Nanobody edits against a ParE-like toxin domain

Target, a ParE-like toxin domain-containing protein from Cellvibrionales: MISLQQVLSKCPHQVPDCHIQRAMELHQQLTEGASFNRLGGKRIKQSPHIIRFKIGRGWRLLYREHGPHLVPYCLIARQCFDTTIKRR

Starting nanobody (VHH): QVQLVESGGGLAKPGGSLRLSCVATGTIIRLGIMGWYRQAPGKDRELVAEINRKGAALYADSVKGRFTISRDDAKNAVYLQMSDLKSEDTAVYYCNIERITKRGGRYSLYNYWGQGTRVTVSS

Co-folded model of the target and the binder:
């Protein structure tokens, strides 16, 4: 099980504070039941249970879908996301 | 500061029921995700159930259909109704409550944990 706090702390790179703040804002709205689509989240074609949010230009915040719930999964650099998650 | 008080644990027979309660006290404005975790001897702590502010619940597969999580935001409380108890449900149950605050345009994330309430299911 992964909380947002654990996801942010486990990121191996220094994430700018403004992006940490955006991640917290997104998480709060998701826990209040907001639709991921309205928050800019998108399903990943290669992994349809993963919802991806853009955090600034260089970061991707991923949630895993469990029924009506989204559970934080990881925060990764964009290039890592493109090579490991989005590749076909 | 926020303190969580858990209650409702104890001894039950297989097939029995228990209701766990967790009440948050202290300076509280808005609580986020509330949940129940458990830890059996020699095992890692695992999620049992969690519930968001809109009442959407997530359950571990091992308890789905037998346990029900609910929340009462007026009382800052989260509950776990456990039915059809099994010996594998024996564990210490911990309440977890997430709180996100916003002050001066800045968010802070807090996670609060109870000290645990023991549930024993035995014949």
């Amino acid at each position: 099980m992964i909380s947002l706090q654990q996801v942010l702390s486990k990121c191996p790179h220094q994430v700018p504070d403004c992006h940490i703040q955006r991640a917290m804002e997104l998480h709060q709205q998701l826990t209040e039941g907001a639709s991921f689509n309205r928050l800019g989240g998108k399903r990943i074609k290669q992994s349809p249970h993963i919802i991806r949010f853009k955090i600034g230009r260089g970061w991707r915040l991923l949630y895993r879908e469990h029924g009506p719930h989204l559970v934080p999964y990881c925060l990764i650099a964009r290039q890592c996301f493109d090579t490991t998650i989005k590749r076909r | 500061q926020v303190q969580l008080v858990e209650s409702g644990g104890g001894l039950a027979k297989p097939g029995g029921s228990l209701r766990l309660s967790c009440v948050a006290t202290g300076t509280i404005i808005r609580l986020g995700i509330m949940g129940w975790y458990r830890q059996a001897p020699g095992k890692d702590r695992e999620l049992v159930a969690e519930i968001n502010r809109k009442g959407a619940a997530l359950y571990a597969d091992s308890v789905k259909g037998r346990f029900t999580i609910s929340r009462d935001d007026a009382k800052n409380a989260v509950y776990l109704q456990m039915s059809d108890l099994k010996s594998e449900d024996t564990a210490v149950y911990y309440c977890n409550i997430e709180r996100i605050t916003k002050r001066g345009g800045r968010y802070s994330l807090y996670n609060y944990w109870g000290q645990g309430t023991r549930v024993t299911v035995s014949s």

The site comprises a helical stretch from target D17 to E32, the N-terminal residues, and the turn from H66 to H69. The binder's CDR3 lies along the helix and reaches target L4 and Q5, while CDR1 meets T31 and E32. CDR2 spans the helix end and the turn, and the framework covers target M1. Numbering is sequential along each chain and follows no antibody scheme.

All structures and effects on binding are computed estimates, not measurements. Each trial is made from, and compared with, the best design so far, called the parent. Edited positions always belong to the binder.

1. Changing E to Q at position 50, K to I at 54 and R to A at 106 is likely a wash. Q50 stays against target H69 without the hydrogen bond, and I54 covers target E32 and G33 as lysine does. A106 gives up the salt bridge to target D17. New contacts, from binder E98 to the target's L4 backbone and from binder I100 to M24, may offset these losses. The parent is retained.

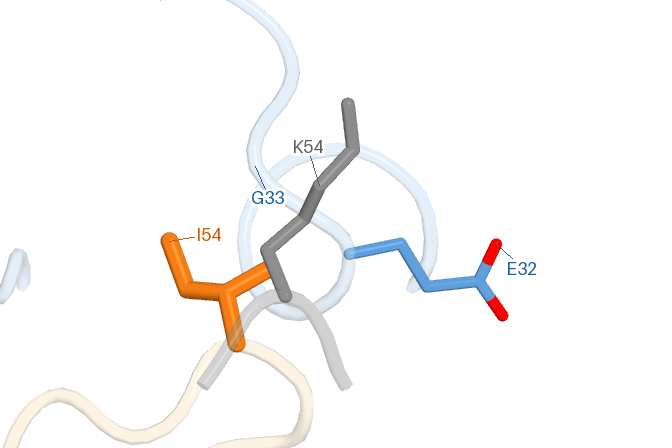
K to I at position 54, with the old side chain gray, the new one orange, and target E32 and G33 blue. In every panel, a dashed line is a polar contact in that particular model; some don't hold up in repeat predictions, and the text doesn't count them.

2. Once Y to L at position 107 and N to L at 111 are made, the predicted interaction is severely undermined. In the parent, Y107 lies against target M24 and E25 and bonds to Q21 through its backbone, while N111 grazes target Q5. The variant cannot be placed reliably and is dropped. Losing the broad aromatic ring is a plausible cause, but neither edit is isolated.

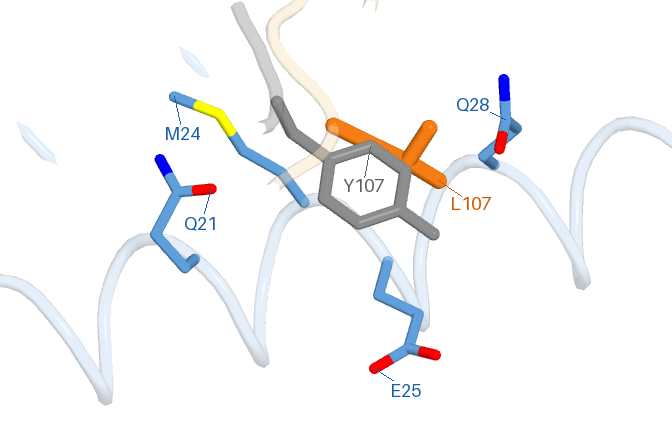
Y to L at position 107, overlaid on the parent's pose, with target Q21, M24, E25 and Q28.

3. Relative to the parent, I to E at position 29 with S to Y at 108 seems to favor complex formation. Position 29 has no lasting target contact in either form, and tyrosine at 108 only brushes target M24, as serine does. The contacts do not explain the gain. Both edits are carried forward.

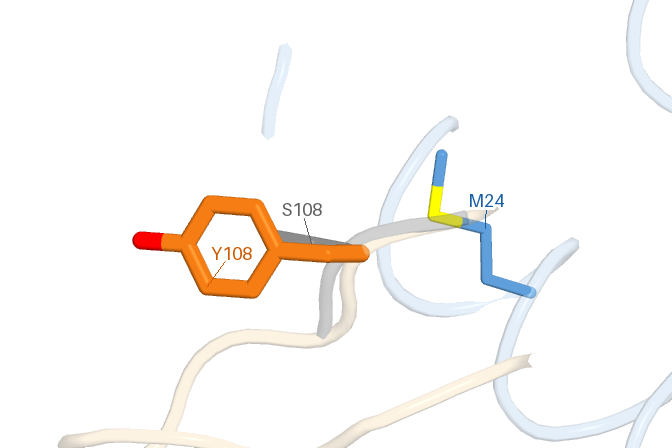
S to Y at position 108, with target M24.

4. Swapped into the parent, N to V at position 52 boosts predicted binding. Both side chains rest against target H69, but valine offers the ring a compact nonpolar surface and may avoid the cost of burying an amide. Elsewhere, binder R53 gains a salt bridge to target E32, and binder I100 reaches M24. This variant becomes the parent.

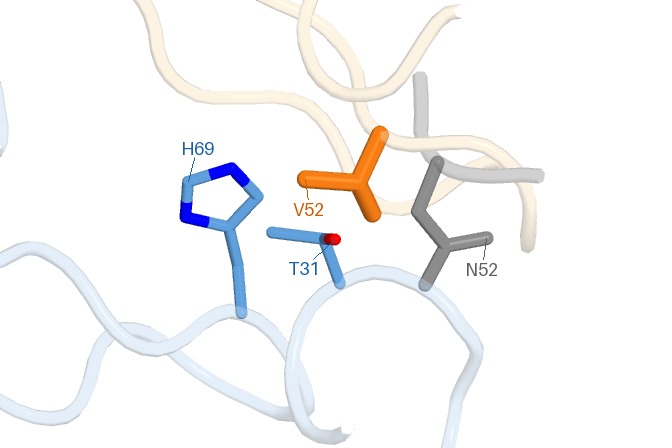
N to V at position 52, with target T31 and H69.

5. G to K at position 55 likely makes little difference. Glycine has no steady contact, and lysine only skims target P68. Binder R53 trades its salt bridge with target E32 for a hydrogen bond to the T31 backbone, while binder I33 and K54 lose their packing against T31 and E32, respectively. The parent stands.

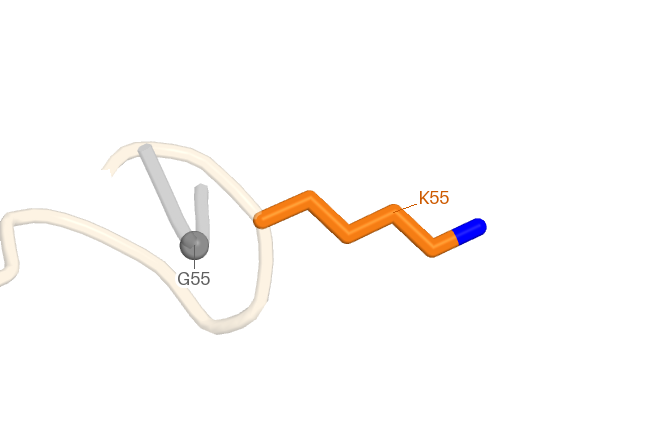
G to K at position 55, with no target residue near enough to draw.

6. With G to L at position 32, G to K at 55 and R to A at 99, the modelled interaction is greatly strengthened. L32 meets target Q28, and K55 lightly borders target L30, G33, A34, P68 and H69, where neither glycine holds a contact. Position 99 remains out of steady contact. Binder A56 gains a backbone hydrogen bond to target H69, and binder L58 and E98 add packing against P68 and H27, although binder K54 and I100 lose some contacts. Leucine may fill space that glycine leaves open, but its share is not isolated, and K55 alone is neutral in trial 5. All three edits are carried forward.

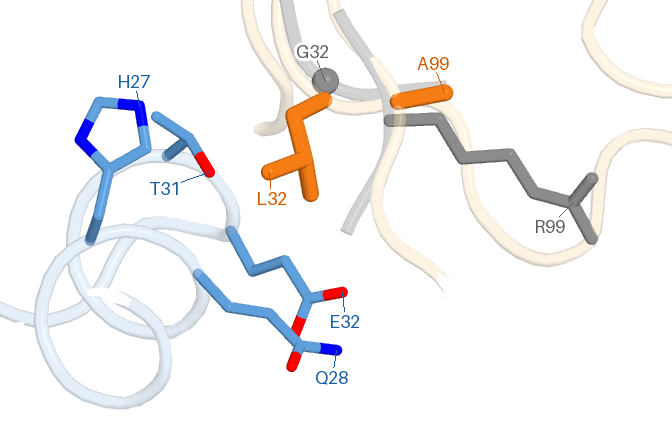
G to L at position 32 and R to A at 99, with target H27, Q28, T31 and E32.

7. Relative to the parent, L to Y at position 32 seems to strongly disfavor complex formation. Leucine fits against target Q28, whereas tyrosine leaves the binder's placement uncertain. The longer, rigid ring may be too bulky for the space beside the helix. L32 stays.

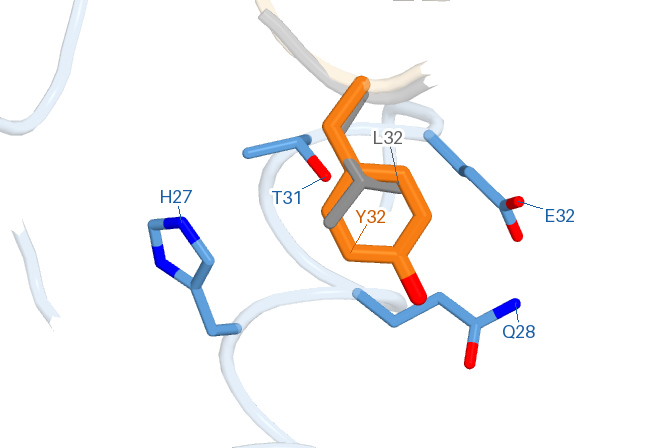
L to Y at position 32, overlaid on the parent's pose, with target H27, Q28, T31 and E32.

8. Introduced into the parent, L to N at position 58 sharply impairs predicted binding. Leucine lies across target H66, P68 and H69, and no dependable complex emerges with asparagine. The two side chains are similar in size, suggesting that these histidine and proline rings prefer a nonpolar partner to an amide. L58 stays.

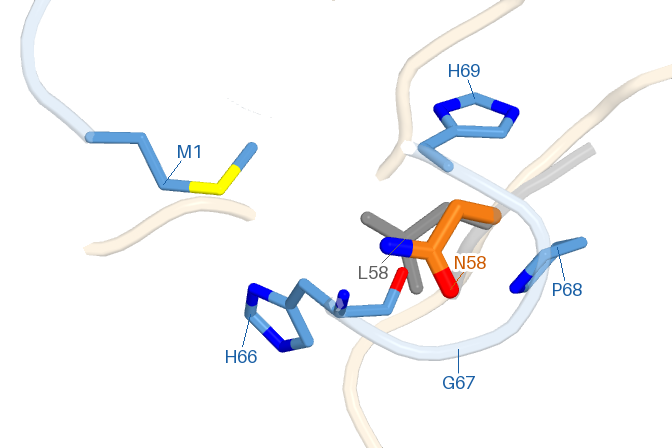
L to N at position 58, overlaid on the parent's pose, with target M1 and H66 to H69.

9. Combining L to F at position 32, L to E at 58 and Y to F at 108 is likely a major setback. The parent's leucines contact target Q28 and the turn, with Y108 at the edge of target M24, but the variant's contacts cannot be assigned with confidence. A ring at 32 and a polar group at 58 echo trials 7 and 8, so either could be responsible. None of the edits is kept.

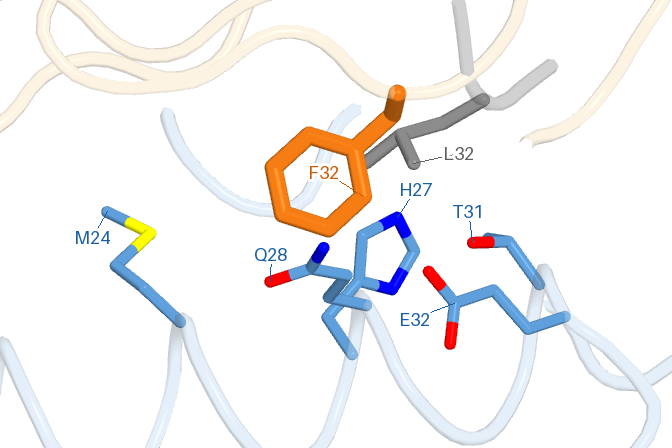
L to F at position 32, with target M24, H27, Q28, T31 and E32.

10. Once R to K at position 30 is made, the predicted interaction is about as strong as in the parent. Lysine keeps the salt bridge to target E32, suggesting that either positive group serves here. Binder N111 loses a hydrogen bond to target Q5 without evident cost. The parent keeps R30.

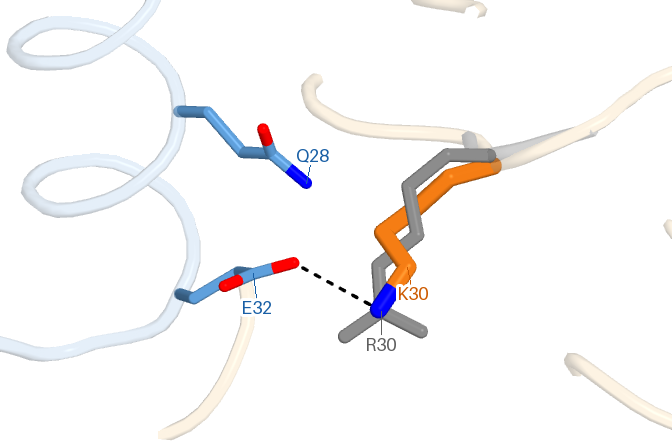
R to K at position 30, with target Q28 and E32.

11. Compared with the parent, A to I at position 57 appears to disfavor complex formation heavily. Both residues only graze target P68 and H69. However, binder R53 loses its backbone hydrogen bond to target T31 and its packing against E32, and binder L47 leaves M1. New contacts with target G33, Q5 and S3 apparently do not compensate. The larger, branched side chain may displace CDR2. A57 stays.

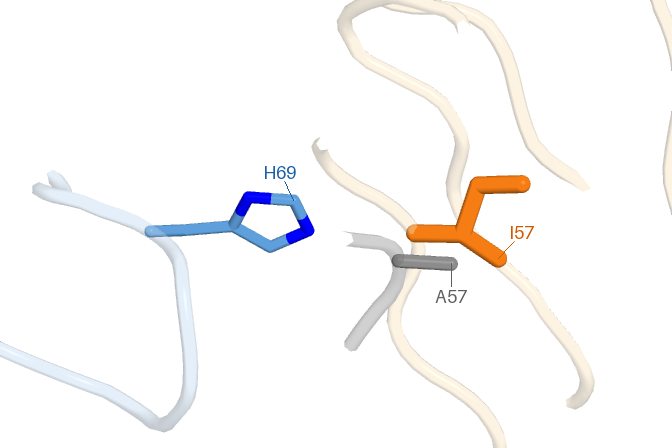
A to I at position 57, with target H69.

12. Swapped in together, I to S at position 51, L to F at 109 and Y to R at 110 greatly impair expected binding. In the parent, L109 nestles among target L4, Q5 and M24, with a backbone hydrogen bond to Q5, while I51 and Y110 are peripheral. The variant has no reliable placement and is set aside. Phenylalanine may crowd this patch, or serine may weaken the support beneath CDR2.

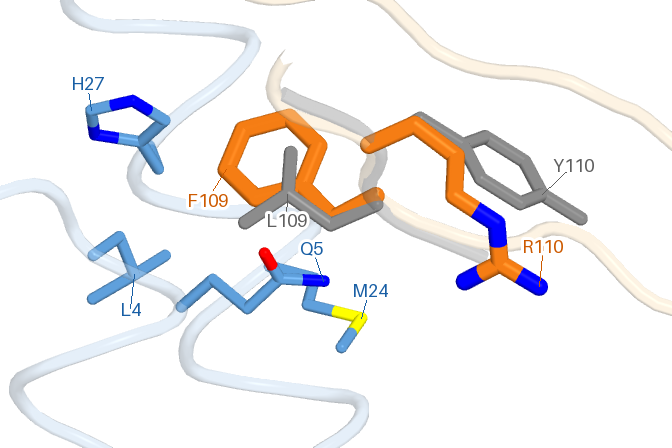
L to F at position 109 and Y to R at 110, overlaid on the parent's pose, with target L4, Q5, M24 and H27.

13. E to T at position 50 with Y to V at 108 is likely a large step back. T50 still hydrogen-bonds to target H69 but shifts its packing to M1, and position 108 remains marginal to target M24. Despite gains at target T31 and Q5, binder R30 loses its salt bridge, and binder L47 and L58 part from M1 and P68. These scattered changes suggest that the binder sits differently. Neither edit is kept.

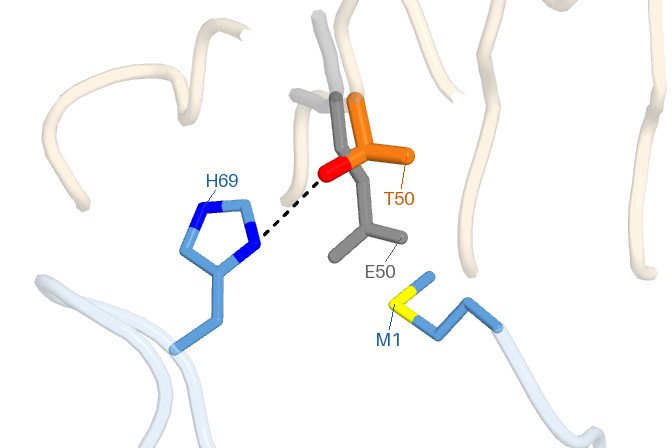
E to T at position 50, with target M1 and H69.

14. Once I to L at position 51 and R to K at 106 are made, the computed interaction is weakened. L51 stays at the fringe of target H69, and K106 preserves both the salt bridge to target D17 and the contact with Q21. Binder L32 even adds packing against target T31, so the contacts leave the decline unexplained. The parent stands.

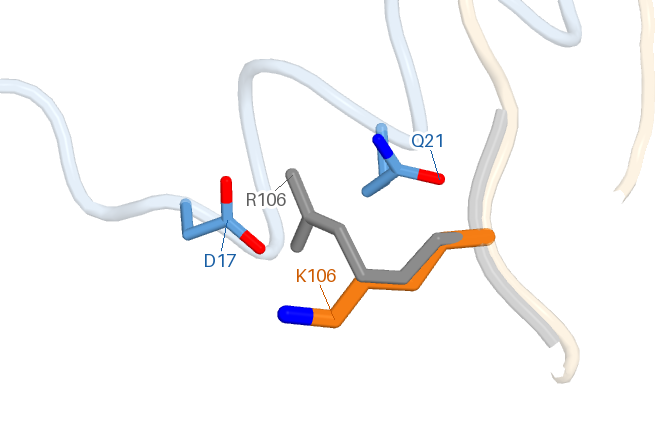
R to K at position 106, with target D17 and Q21.

15. Relative to the parent, K to R at position 55 with L to N at 58 seems to make complex formation far less favorable. K55 touches the target only lightly, whereas L58 covers the turn, and the variant's position on the target is unresolved. N58 alone has the same effect in trial 8, so little can be inferred about arginine. Both edits are dropped.

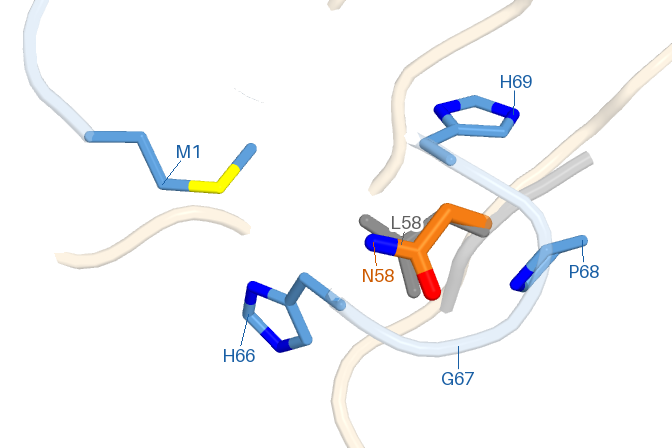
L to N at position 58, superimposed on the parent's pose, with target M1, H66, G67, P68 and H69.

16. Placed in the parent, I to V at position 51, V to S at 52 and K to R at 54 impair predicted binding. V51 loses a faint contact with target H69, and S52 merely brushes T31 and H69. R54 stays against target G33 and adds a hydrogen bond to the P68 backbone, but binder R53, L58 and N111 lose contacts with T31, P68 and Q5, respectively. A cost from removing V52 would fit trial 4, though the edits are not separated. The parent is retained.

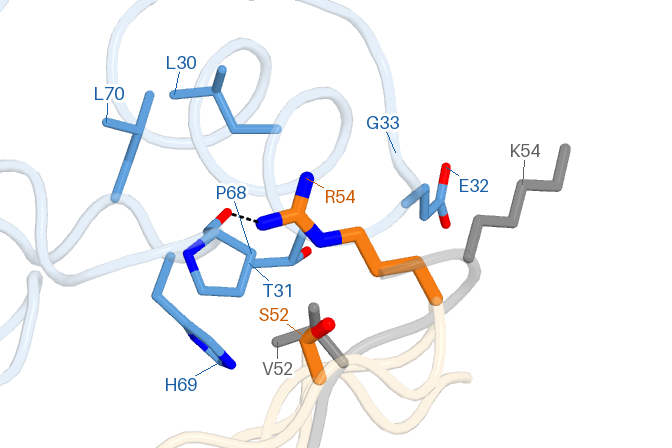
K to R at position 54 and V to S at 52, with target L30 to G33 and P68 to L70.

17. Changing I to Y at position 33, R to Q at 53 and L to T at 109 is likely a severe setback. In the parent, I33 meets target T31, R53 engages T31 and E32, and L109 covers the L4, Q5 and M24 patch. The variant yields no trustworthy arrangement and is discarded. Added bulk at 33, lost charge at 53 and reduced nonpolar surface at 109 could each contribute.

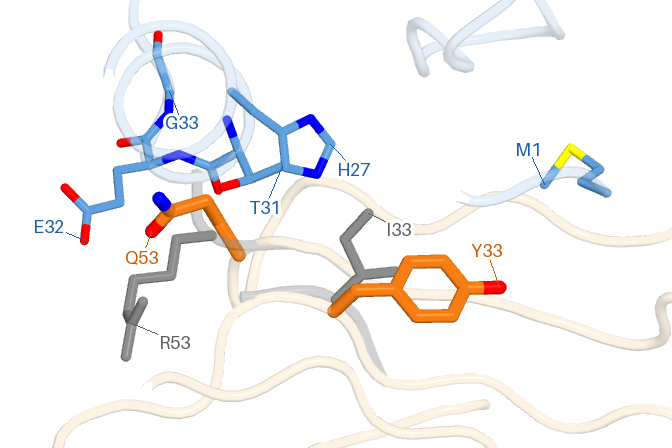
R to Q at position 53 and I to Y at 33, overlaid on the parent's pose, with target M1, H27, T31, E32 and G33.

The best design overall comes from trial 6 and carries E29, L32, V52, K55, A99 and Y108. Its interface is confidently modelled, and it is predicted to bind far better than the starting nanobody.

Final sequence: QVQLVESGGGLAKPGGSLRLSCVATGTIERLLIMGWYRQAPGKDRELVAEIVRKKAALYADSVKGRFTISRDDAKNAVYLQMSDLKSEDTAVYYCNIEAITKRGGRYYLYNYWGQGTRVTVSS

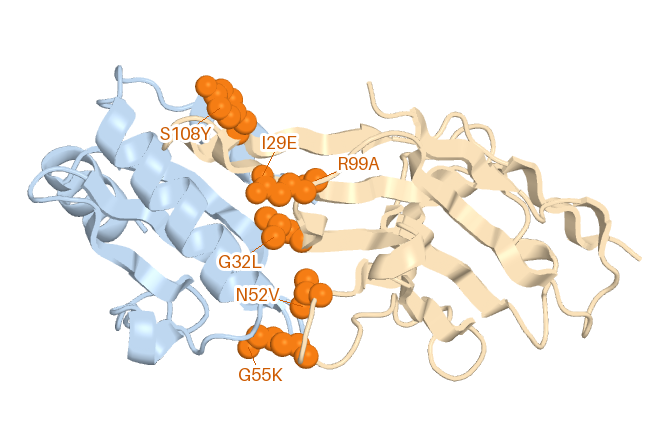
The final complex, with the target pale blue, the binder pale orange, and side chains that differ from the start as orange spheres.

Against this target, the predictions favor aliphatic side chains of moderate size at the packing sites. The clearest cases are binder V52 against target H69, L58 across the target's H66, P68 and H69, and L32, in preference to tyrosine, beside target Q28. Binder I33, I100, Y107 and L109 supply further nonpolar surface along the helix and N-terminal region, though none is tested alone.

Around this surface, the favored design places positive charges at binder positions 30 and 53 opposite target E32, and at 106 opposite D17. Lysine serves as well as arginine at 30, and the D17 bridge appears dispensable in one combination. Binder E50 and E98 hydrogen-bond to target H69 and H27, while the backbones of binder R53 and A56 tie CDR2 to target T31 and H69.

The predictions disfavor an aromatic ring at binder position 32, a polar residue at 58 and branched bulk in place of A57. Every variant altered at 51 or 109 also fares worse, always alongside other edits, so isoleucine and leucine remain the best-supported choices there.